Mutating an antibody Fv against a HigA antidote protein

The target is a HigA family addiction module antidote protein from Alphaproteobacteria.

Target sequence: MRMMADQRDFPPLKPGIFLRDRVLRRPGSRITQEALADALDVSRFTVNQIVNGHRAITADMAVRLAFVLGTSPDLWLDMQKRVDLFEAGRRLAHEMPKLVKLRREEAQPFISGD

Starting Fv, numbered sequentially along each chain: VH: QVQLQQSDAELVKPGASVKISCKASGYTSIINLMHWVKQKPEQGLEWIGYILIRTGFTKYNEKFKGKATLTADKSSSTAYMQLNSLTSEDSAVYFCKMEPYDYWGQGTTLTVSS VL: DIVMTQSQKFMSTSLGNRVSVTCKASQNIDDALAWFQQKPGQSPKTLIYSASKRHSGVPDRFTGSGSGTDFTLTINNVQSEDLAEYFCQQRFNSPKTFGGGTKLEIK

A model of the two together, with the target as the first chain:
């Protein structure tokens, strides 16, 4: 119900914050940033930036996280996609009036096969 | 409760190879890094490397590349360290340590007799 | 390689006292530091991880503090069973180097 209307007004959860709160800060977890960095074969700095929300999750990182944590890569990329679309929408808000709607005269949107 | 059980003490001749085992039991974590550490009397502790048991990924202290080879058997939760071309400098106690939770094995004494 | 320095090789104290063991890193390691206790003839035992977090079952008289380059293990109300050698280890970068150790004697 809510899924179709209200996602646009709230900042989506960054995948790095999800990683911090559900993996590193999970009750009973002893997983440190350095242990995760070792398991992912990346620098501790990279992990620190991700879990503090300062670095986006790339496709490569999503594959590494999926392998190490036993998730699908889509889990990480879907969260990052929502962040990216939200940030682009906010950045481009002032540019949208300058864009030309190619389907205006037909009164129908492009249909992309979704 | 995690327990790490190492193989028995070894007495070997110079030039030989030895394979020390470390079996983990009672351990449940999504990240299982088995570290290996060397201790000579009065010389402190040296980090040899680690193996990520689930994937077989290894990282070595450069000082021990060519000397030590780390492997794992995922089905038995057992890590192995092979030491090659043994000399008296390799005589030491060798520990395994599992990260996270940081439990230590009991140690395996290696004596290389001249 | 990150060099870990424990400047005090030996320390002596009496039962009930407070003692502090120090460890200095040659570069910033954030909080990626662990403390270990090794009693004579035994394997090491983890006391502290992430600079200040107590390992399971470690008495609360053991506390870790510091970040960056300067780290301290404090033992309050020293007990006879605290006769041991204490090592720090950085886990920030490979190789995961150890300090040289500090032997605590109890009078």
């Amino acid at each position: 119900m809510r899924m179709m209307a209200d996602q646009r007004d709230f900042p989506p959860l960054k995948p790095g914050i999800f990683l911090r709160d559900r993996v590193l800060r999970r009750p009973g977890s002893r997983i440190t940033q350095e242990a995760l960095a070792d398991a992912l074969d990346v620098s501790r700095f990279t992990v620190n930036q991700i879990v503090n929300g300062h670095r986006a999750i790339t496709a490569d990182m999503a594959v590494r996280l999926a392998f190490v944590l036993g998730t699908s890569p889509d889990l990480w990329l879907d969260m990052q996609k929502r962040v990216d679309l939200f940030e682009a929408g906010r950045r481009l808000a002032h540019e949208m009036p300058k864009l030309v709607k190619l389907r205006r005269e037909e009164a129908q949107p492009f249909i992309s096969g979704d | 409760q995690v327990q790490l059980q190492q193989s028995d003490a070894e007495l070997v001749k110079p030039g030989a190879s030895v394979k020390i085992s470390c079996k983990a039991s009672g351990y449940t974590s999504i990240i299982n890094l088995m570290h290996w550490v060397k201790q000579k009397p009065e010389q402190g502790l040296e980090w040899i490397g680690y193996i990520l048991i689930r994937t077989g990924f290894t990282k070595y202290n450069e000082k021990f590349k060519g000397k030590a080879t780390l492997t794992a058997d995922k089905s038995s939760s057992t890590a192995y360290m092979q030491l090659n071309s043994l000399t008296s400098e390799d005589s030491a106690v060798y520990f395994c340590k599992m990260e996270p939770y940081d439990y230590w094995g009991q140690g395996t004494t290696l004596t290389v007799s001249s | 390689d990150i060099v870990m320095t424990q400047s005090q090789k030996f320390m002596s104290t009496s039962l009930g006292n407070r003692v502090s063991v120090t460890c200095k890193a040659s570069q910033n390691i954030d909080d990626a530091l662990a403390w270990f206790q090794q009693k004579p003839g035994q394997s090491p035992k983890t006391l502290i991880y992430s600079a200040s977090k107590r390992h399971s079952g470690v008495p609360d008289r053991f506390t870790g503090s510091g970040s960056g380059t300067d780290f301290t293990l404090t033992i309050n109300n020293v007990q006879s069973e605290d006769l041991a050698e204490y090592f720090c280890q950085q886990r920030f970068n490979s190789p995961k180097t150890f300090g040289g150790g500090t032997k605590l004697e109890i009078k």

All structures and binding outcomes here are computed predictions, not measurements.

1. Heavy-chain Leu52, in CDR-H2, rests against target Ala39. Does mutating Leu52 to Phe damage the interface? Result: No, it is predicted to benefit binding, and the mutation is carried forward. Phe keeps the Ala39 contact and also reaches target Val68, so its larger ring probably covers this hydrophobic patch more fully. Elsewhere, light-chain Arg91 gains a salt bridge with target Glu34.

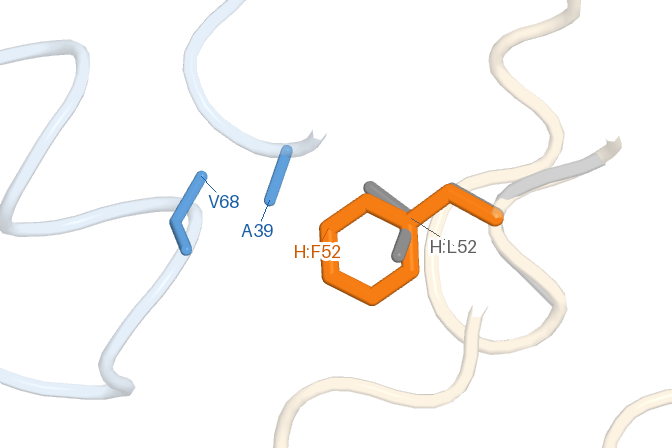
Heavy-chain Leu52 to Phe beside target Ala39 and Val68, with the old side chain gray, the new one orange and target residues blue. The close-ups each come from a single predicted structure, whose polar contacts are dashed; the text counts only contacts that most of the models share.

2. Heavy-chain Arg54, in CDR-H2, hydrogen-bonds to the backbone of target Phe67 and Val68 and leans on Val68. Is Arg54 to Phe a gain or a loss for binding? Result: A large predicted loss. The variant cannot be placed reliably on the target, plausibly because a phenyl ring cannot donate those hydrogen bonds.

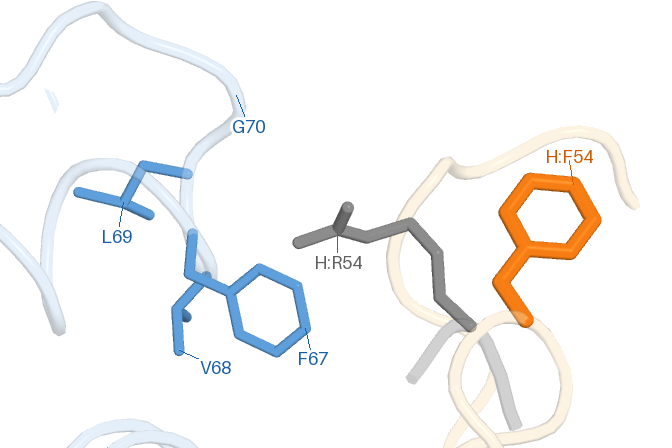
Heavy-chain Arg54 to Phe, overlaid on the earlier pose, with target Phe67 through Gly70.

3. Light-chain Lys96, in CDR-L3, forms a salt bridge with target Asp38. How does Lys96 to Ile change affinity? Result: Predicted affinity falls sharply, and no dependable binding arrangement emerges. Ile probably leaves Asp38 without a countercharge, close to the equally negative heavy-chain Glu99.

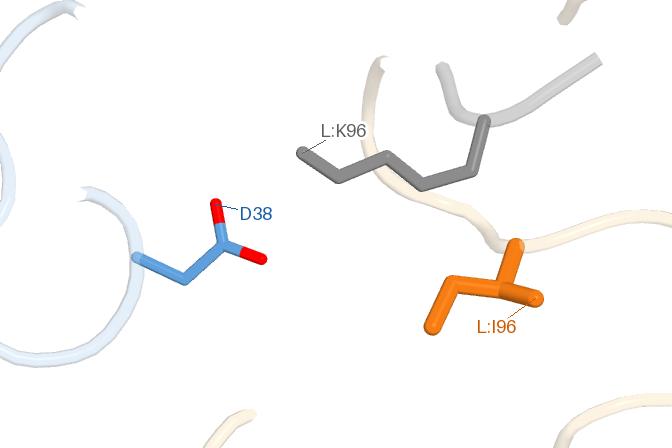
Heavy and light chains aside from the mutated site are not the focus in this close-up of light-chain Lys96 to Ile with target Asp38.

4. Light-chain Phe92, in CDR-L3, lies against target Arg44. Does Phe92 to Leu outperform the best design so far? Result: No, predicted binding is on par, and Phe stays. Leu still contacts Arg44, suggesting that a ring is optional. Light-chain Tyr49 loses a hydrogen bond to target Arg30 and light-chain Arg91 its salt bridge, perhaps offset by heavy-chain Glu99 no longer sitting near the like charge of target Glu34.

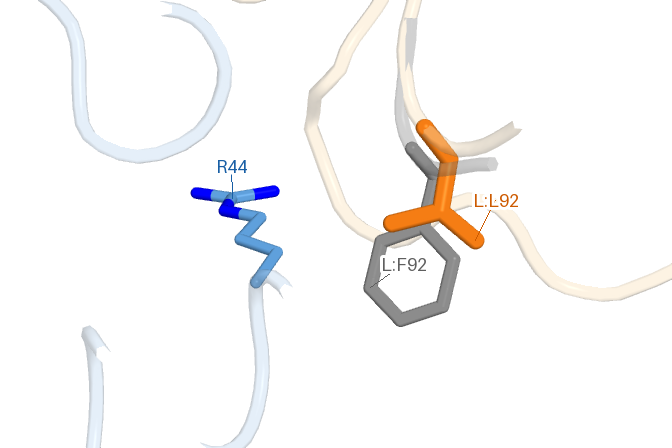
Light-chain Phe92 to Leu with target Arg44.

5. Return to heavy-chain Arg54 and its bonds to the backbone of target Phe67 and Val68. Does Arg54 to Ser harm the interface? Result: Yes, modelled binding suffers greatly, and the Fv's placement becomes uncertain. Ser can donate a hydrogen bond but is probably too short to span the gap.

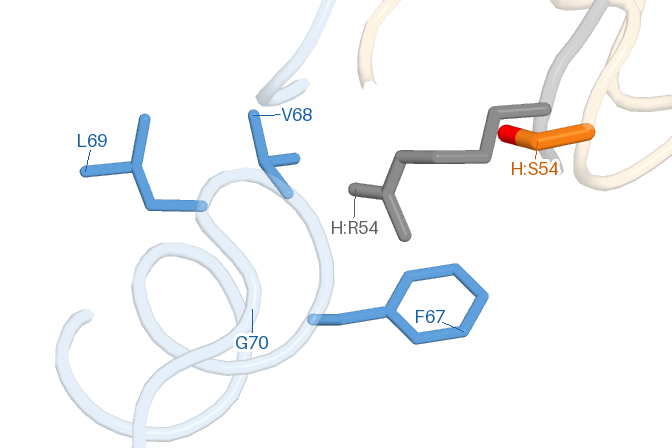
Heavy-chain Arg54 to Ser, overlaid on the earlier pose, with target Phe67 through Gly70.

6. Light-chain Arg91, in CDR-L3, makes a salt bridge with target Glu34. Would you call Arg91 to Ile a gain or a loss? Result: A heavy loss in predicted binding. There is no trustworthy structure to inspect, but a branched hydrocarbon seems a poor partner for a carboxylate.

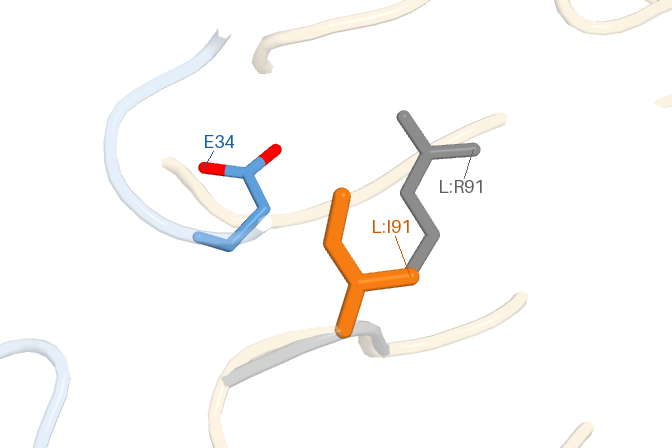
Light-chain Arg91 to Ile, overlaid on the earlier pose, with target Glu34.

7. Consider the same salt bridge to target Glu34. What does light-chain Arg91 to Lys do to affinity? Result: Predicted affinity is about unchanged, and Arg stays. Lys touches Glu34 without forming the bridge, so a long, positive side chain may matter more than the exact pairing.

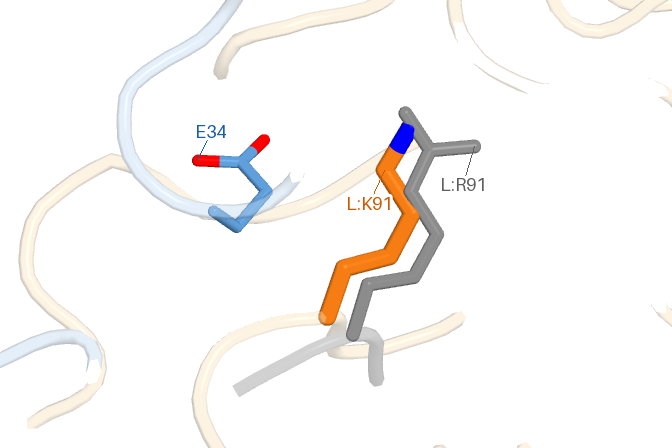
Light-chain Arg91 to Lys with target Glu34.

8. Heavy-chain Leu33, in CDR-H1, sits against target Ala35. Does Leu33 to Arg beat the best design so far? Result: No, it is predicted to bind far worse, with no convincing fit to the target. A long, charged side chain is probably hard to bury against this small nonpolar residue.

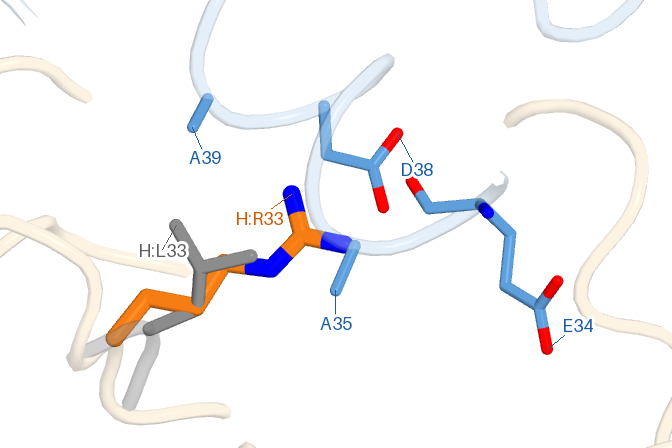
Heavy-chain Leu33 to Arg, overlaid on the earlier pose, with target Glu34, Ala35, Asp38 and Ala39.

9. Heavy-chain Ile31, in CDR-H1, nestles among target Ile31, Leu36, Ala39 and Val68. Does heavy-chain Ile31 to Ser damage the interface? Result: Yes, predicted binding suffers badly, and the complex cannot be modelled with confidence. Small, polar Ser presumably leaves this hydrophobic cluster unfilled.

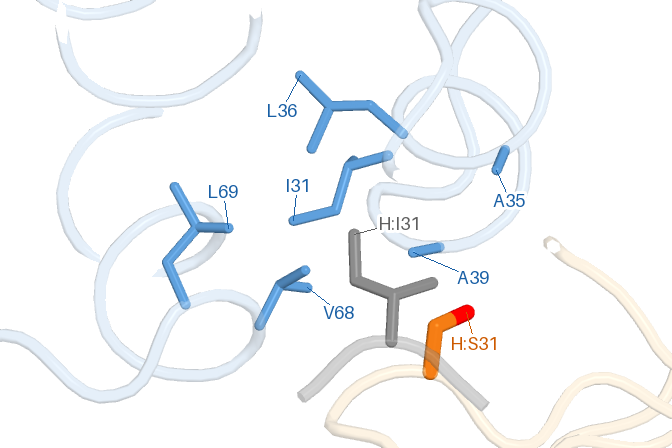
Heavy-chain Ile31 to Ser with target Ile31, Ala35, Leu36, Ala39, Val68 and Leu69.

10. Heavy-chain Tyr101, in CDR-H3, rests on target Arg30. Is Tyr101 to Gln a gain or a loss, in your view? Result: A predicted gain, and it is carried forward. Gln only grazes Arg30, while heavy-chain Glu99 no longer touches target Ala35 or lies near target Glu34. Removing the ring may let the loop settle with less charge repulsion, though the contacts do not establish this.

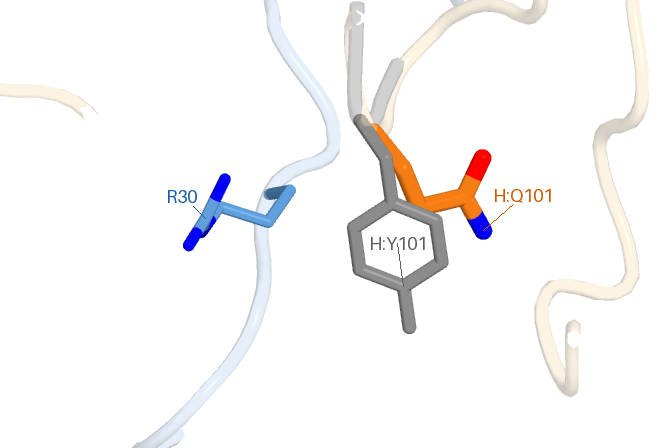
Heavy-chain Tyr101 to Gln with target Arg30.

11. With heavy-chain Gln101 in place, heavy-chain Arg54 still bonds to the backbone of target Phe67 and Val68. How does Arg54 to Phe change affinity in this setting? Result: Computed affinity drops steeply, as in step 2. Phe finds no lasting contact, heavy-chain Tyr50 loses its hydrogen bond to the backbone of target Asp38, and heavy-chain Phe52 leaves target Ala39. Arg54 therefore seems to anchor the surrounding loop.

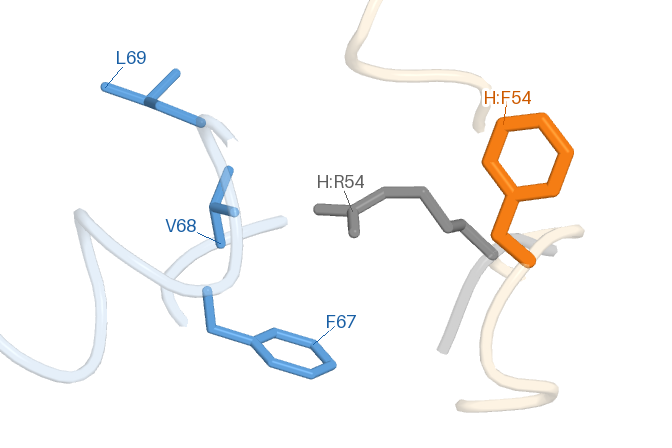
Heavy-chain Arg54 to Phe with target Phe67, Val68 and Leu69.

12. Light-chain Ala32, in CDR-L1, touches target Glu34 and Arg44. Does Ala32 to Gln outperform the best design so far? Result: No, predicted binding is far weaker, and the Fv has no reliable position. Although Gln could hydrogen-bond to either residue, there is probably too little room for it.

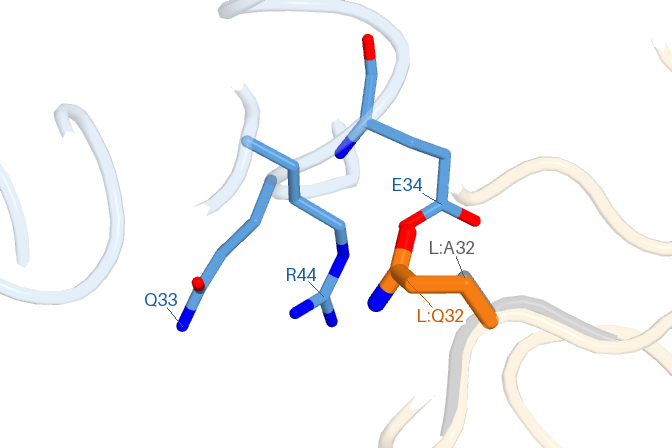
Light-chain Ala32 to Gln, overlaid on the earlier pose, with target Gln33, Glu34 and Arg44.

13. Light-chain Asp30, in CDR-L1, forms a salt bridge with target Arg44. Does Asp30 to Glu hurt the interface? Result: No, binding is expected to hold about level, and Asp stays. Glu keeps the bridge, suggesting that flexible Arg44 accommodates either length of acid.

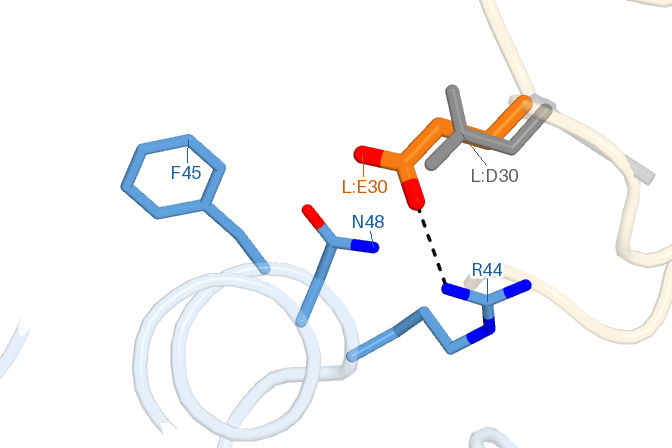
Light-chain Asp30 to Glu with target Arg44, Phe45 and Asn48.

14. Heavy-chain Gln101 just brushes target Arg30. Is Gln101 to Glu a gain or a loss? Result: Neither; the prediction is a wash, and Gln stays. Glu makes a hydrogen bond to Arg30 through its backbone, but no salt bridge. This fits the idea that step 10 owes more to removing Tyr than to adding Gln.

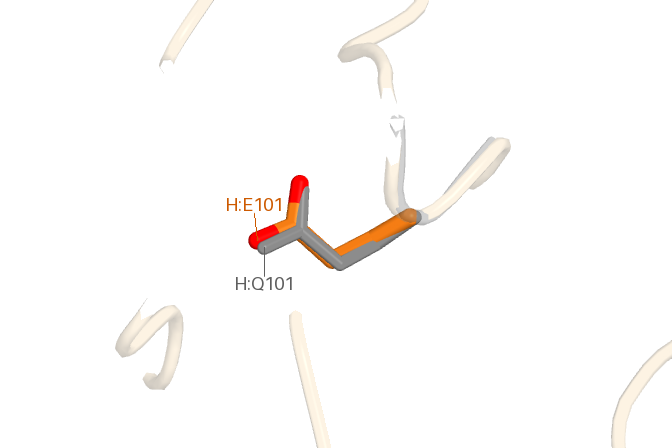
Close-up of heavy-chain Gln101 to Glu.

15. Heavy-chain Phe52 covers target Ala39 and Val68. How does Phe52 to Asn affect affinity? Result: It lowers predicted affinity. Asn makes no consistent contact, probably being too small and polar for this patch. Heavy-chain Arg54 also stops leaning on Val68, heavy-chain Leu33 shifts from target Ala35 to Asp38, and heavy-chain Glu99 regains contact with Ala35.

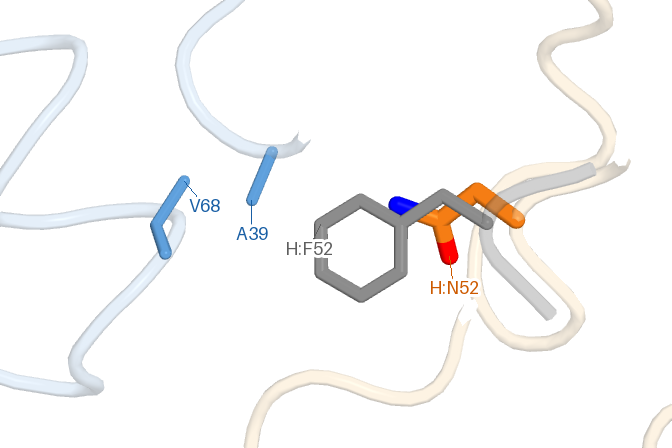
Heavy-chain Phe52 to Asn with target Ala39 and Val68.

16. Light-chain Phe92 still lies against target Arg44. Does Phe92 to Trp surpass the best design so far? Result: No, modelled binding is comparable, and Phe stays. Trp keeps Arg44 and adds target Phe45. Since Leu, Phe and Trp fare alike, covering Arg44 appears to be enough.

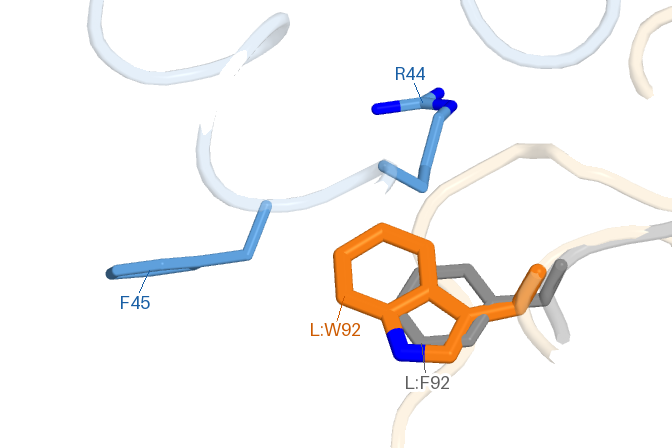
Light-chain Phe92 to Trp with target Arg44 and Phe45.

17. Light-chain Ser56, in CDR-L2, makes only glancing contact with target Arg30. Does Ser56 to Glu damage the interface? Result: No, predicted binding holds about steady, and Ser stays. Glu forms no stable contact, so the position is probably too peripheral for its charge to count.

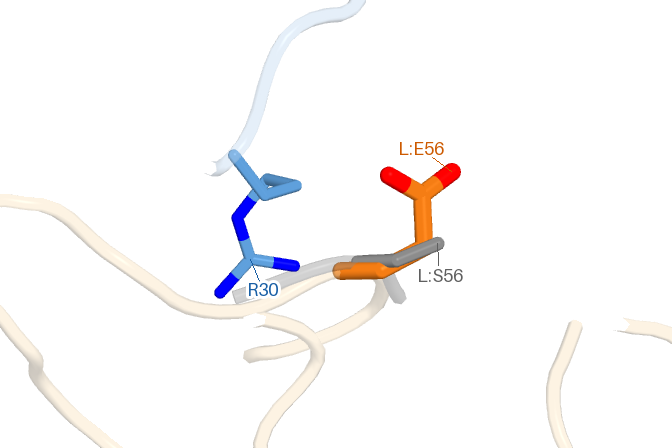
Light-chain Ser56 to Glu with target Arg30.

The best design overall carries heavy-chain Leu52 to Phe and heavy-chain Tyr101 to Gln. It is predicted to bind far better than the starting Fv, with a confidently modelled interface.

Final sequence: VH: QVQLQQSDAELVKPGASVKISCKASGYTSIINLMHWVKQKPEQGLEWIGYIFIRTGFTKYNEKFKGKATLTADKSSSTAYMQLNSLTSEDSAVYFCKMEPQDYWGQGTTLTVSS VL: DIVMTQSQKFMSTSLGNRVSVTCKASQNIDDALAWFQQKPGQSPKTLIYSASKRHSGVPDRFTGSGSGTDFTLTINNVQSEDLAEYFCQQRFNSPKTFGGGTKLEIK

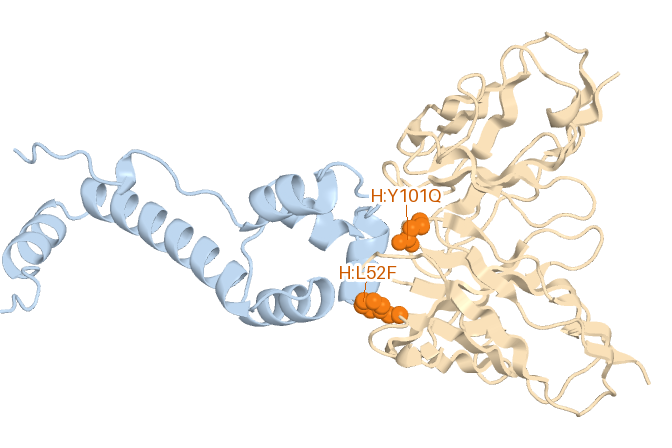
The final complex, with the target pale blue, the binder pale orange and the mutated heavy-chain Phe52 and Gln101 as orange spheres.

What does this target want from a binder? On the nonpolar surface around target Ala35, Ala39 and Val68, the predictions favor hydrophobic side chains: heavy-chain Ile31, Leu33 and Phe52, with Phe preferred over Leu at 52. Beside them, they favor heavy-chain Arg54, a long hydrogen-bond donor that reaches the target backbone.

For the target's charged residues, the predictions favor opposite charges: light-chain Lys96 for target Asp38, Arg or Lys at light-chain 91 for target Glu34, and either acid at light-chain 30 for target Arg44. Small Ala suits light-chain 32, Gln or Glu is preferred to Tyr at heavy-chain 101, and light-chain 92 accepts several large hydrophobic residues.

The predictions argue against putting polar or charged side chains on the hydrophobic patch, replacing the basic anchors with uncharged residues, or crowding light-chain 32. An added contact or charge at the rim brings no clear predicted benefit.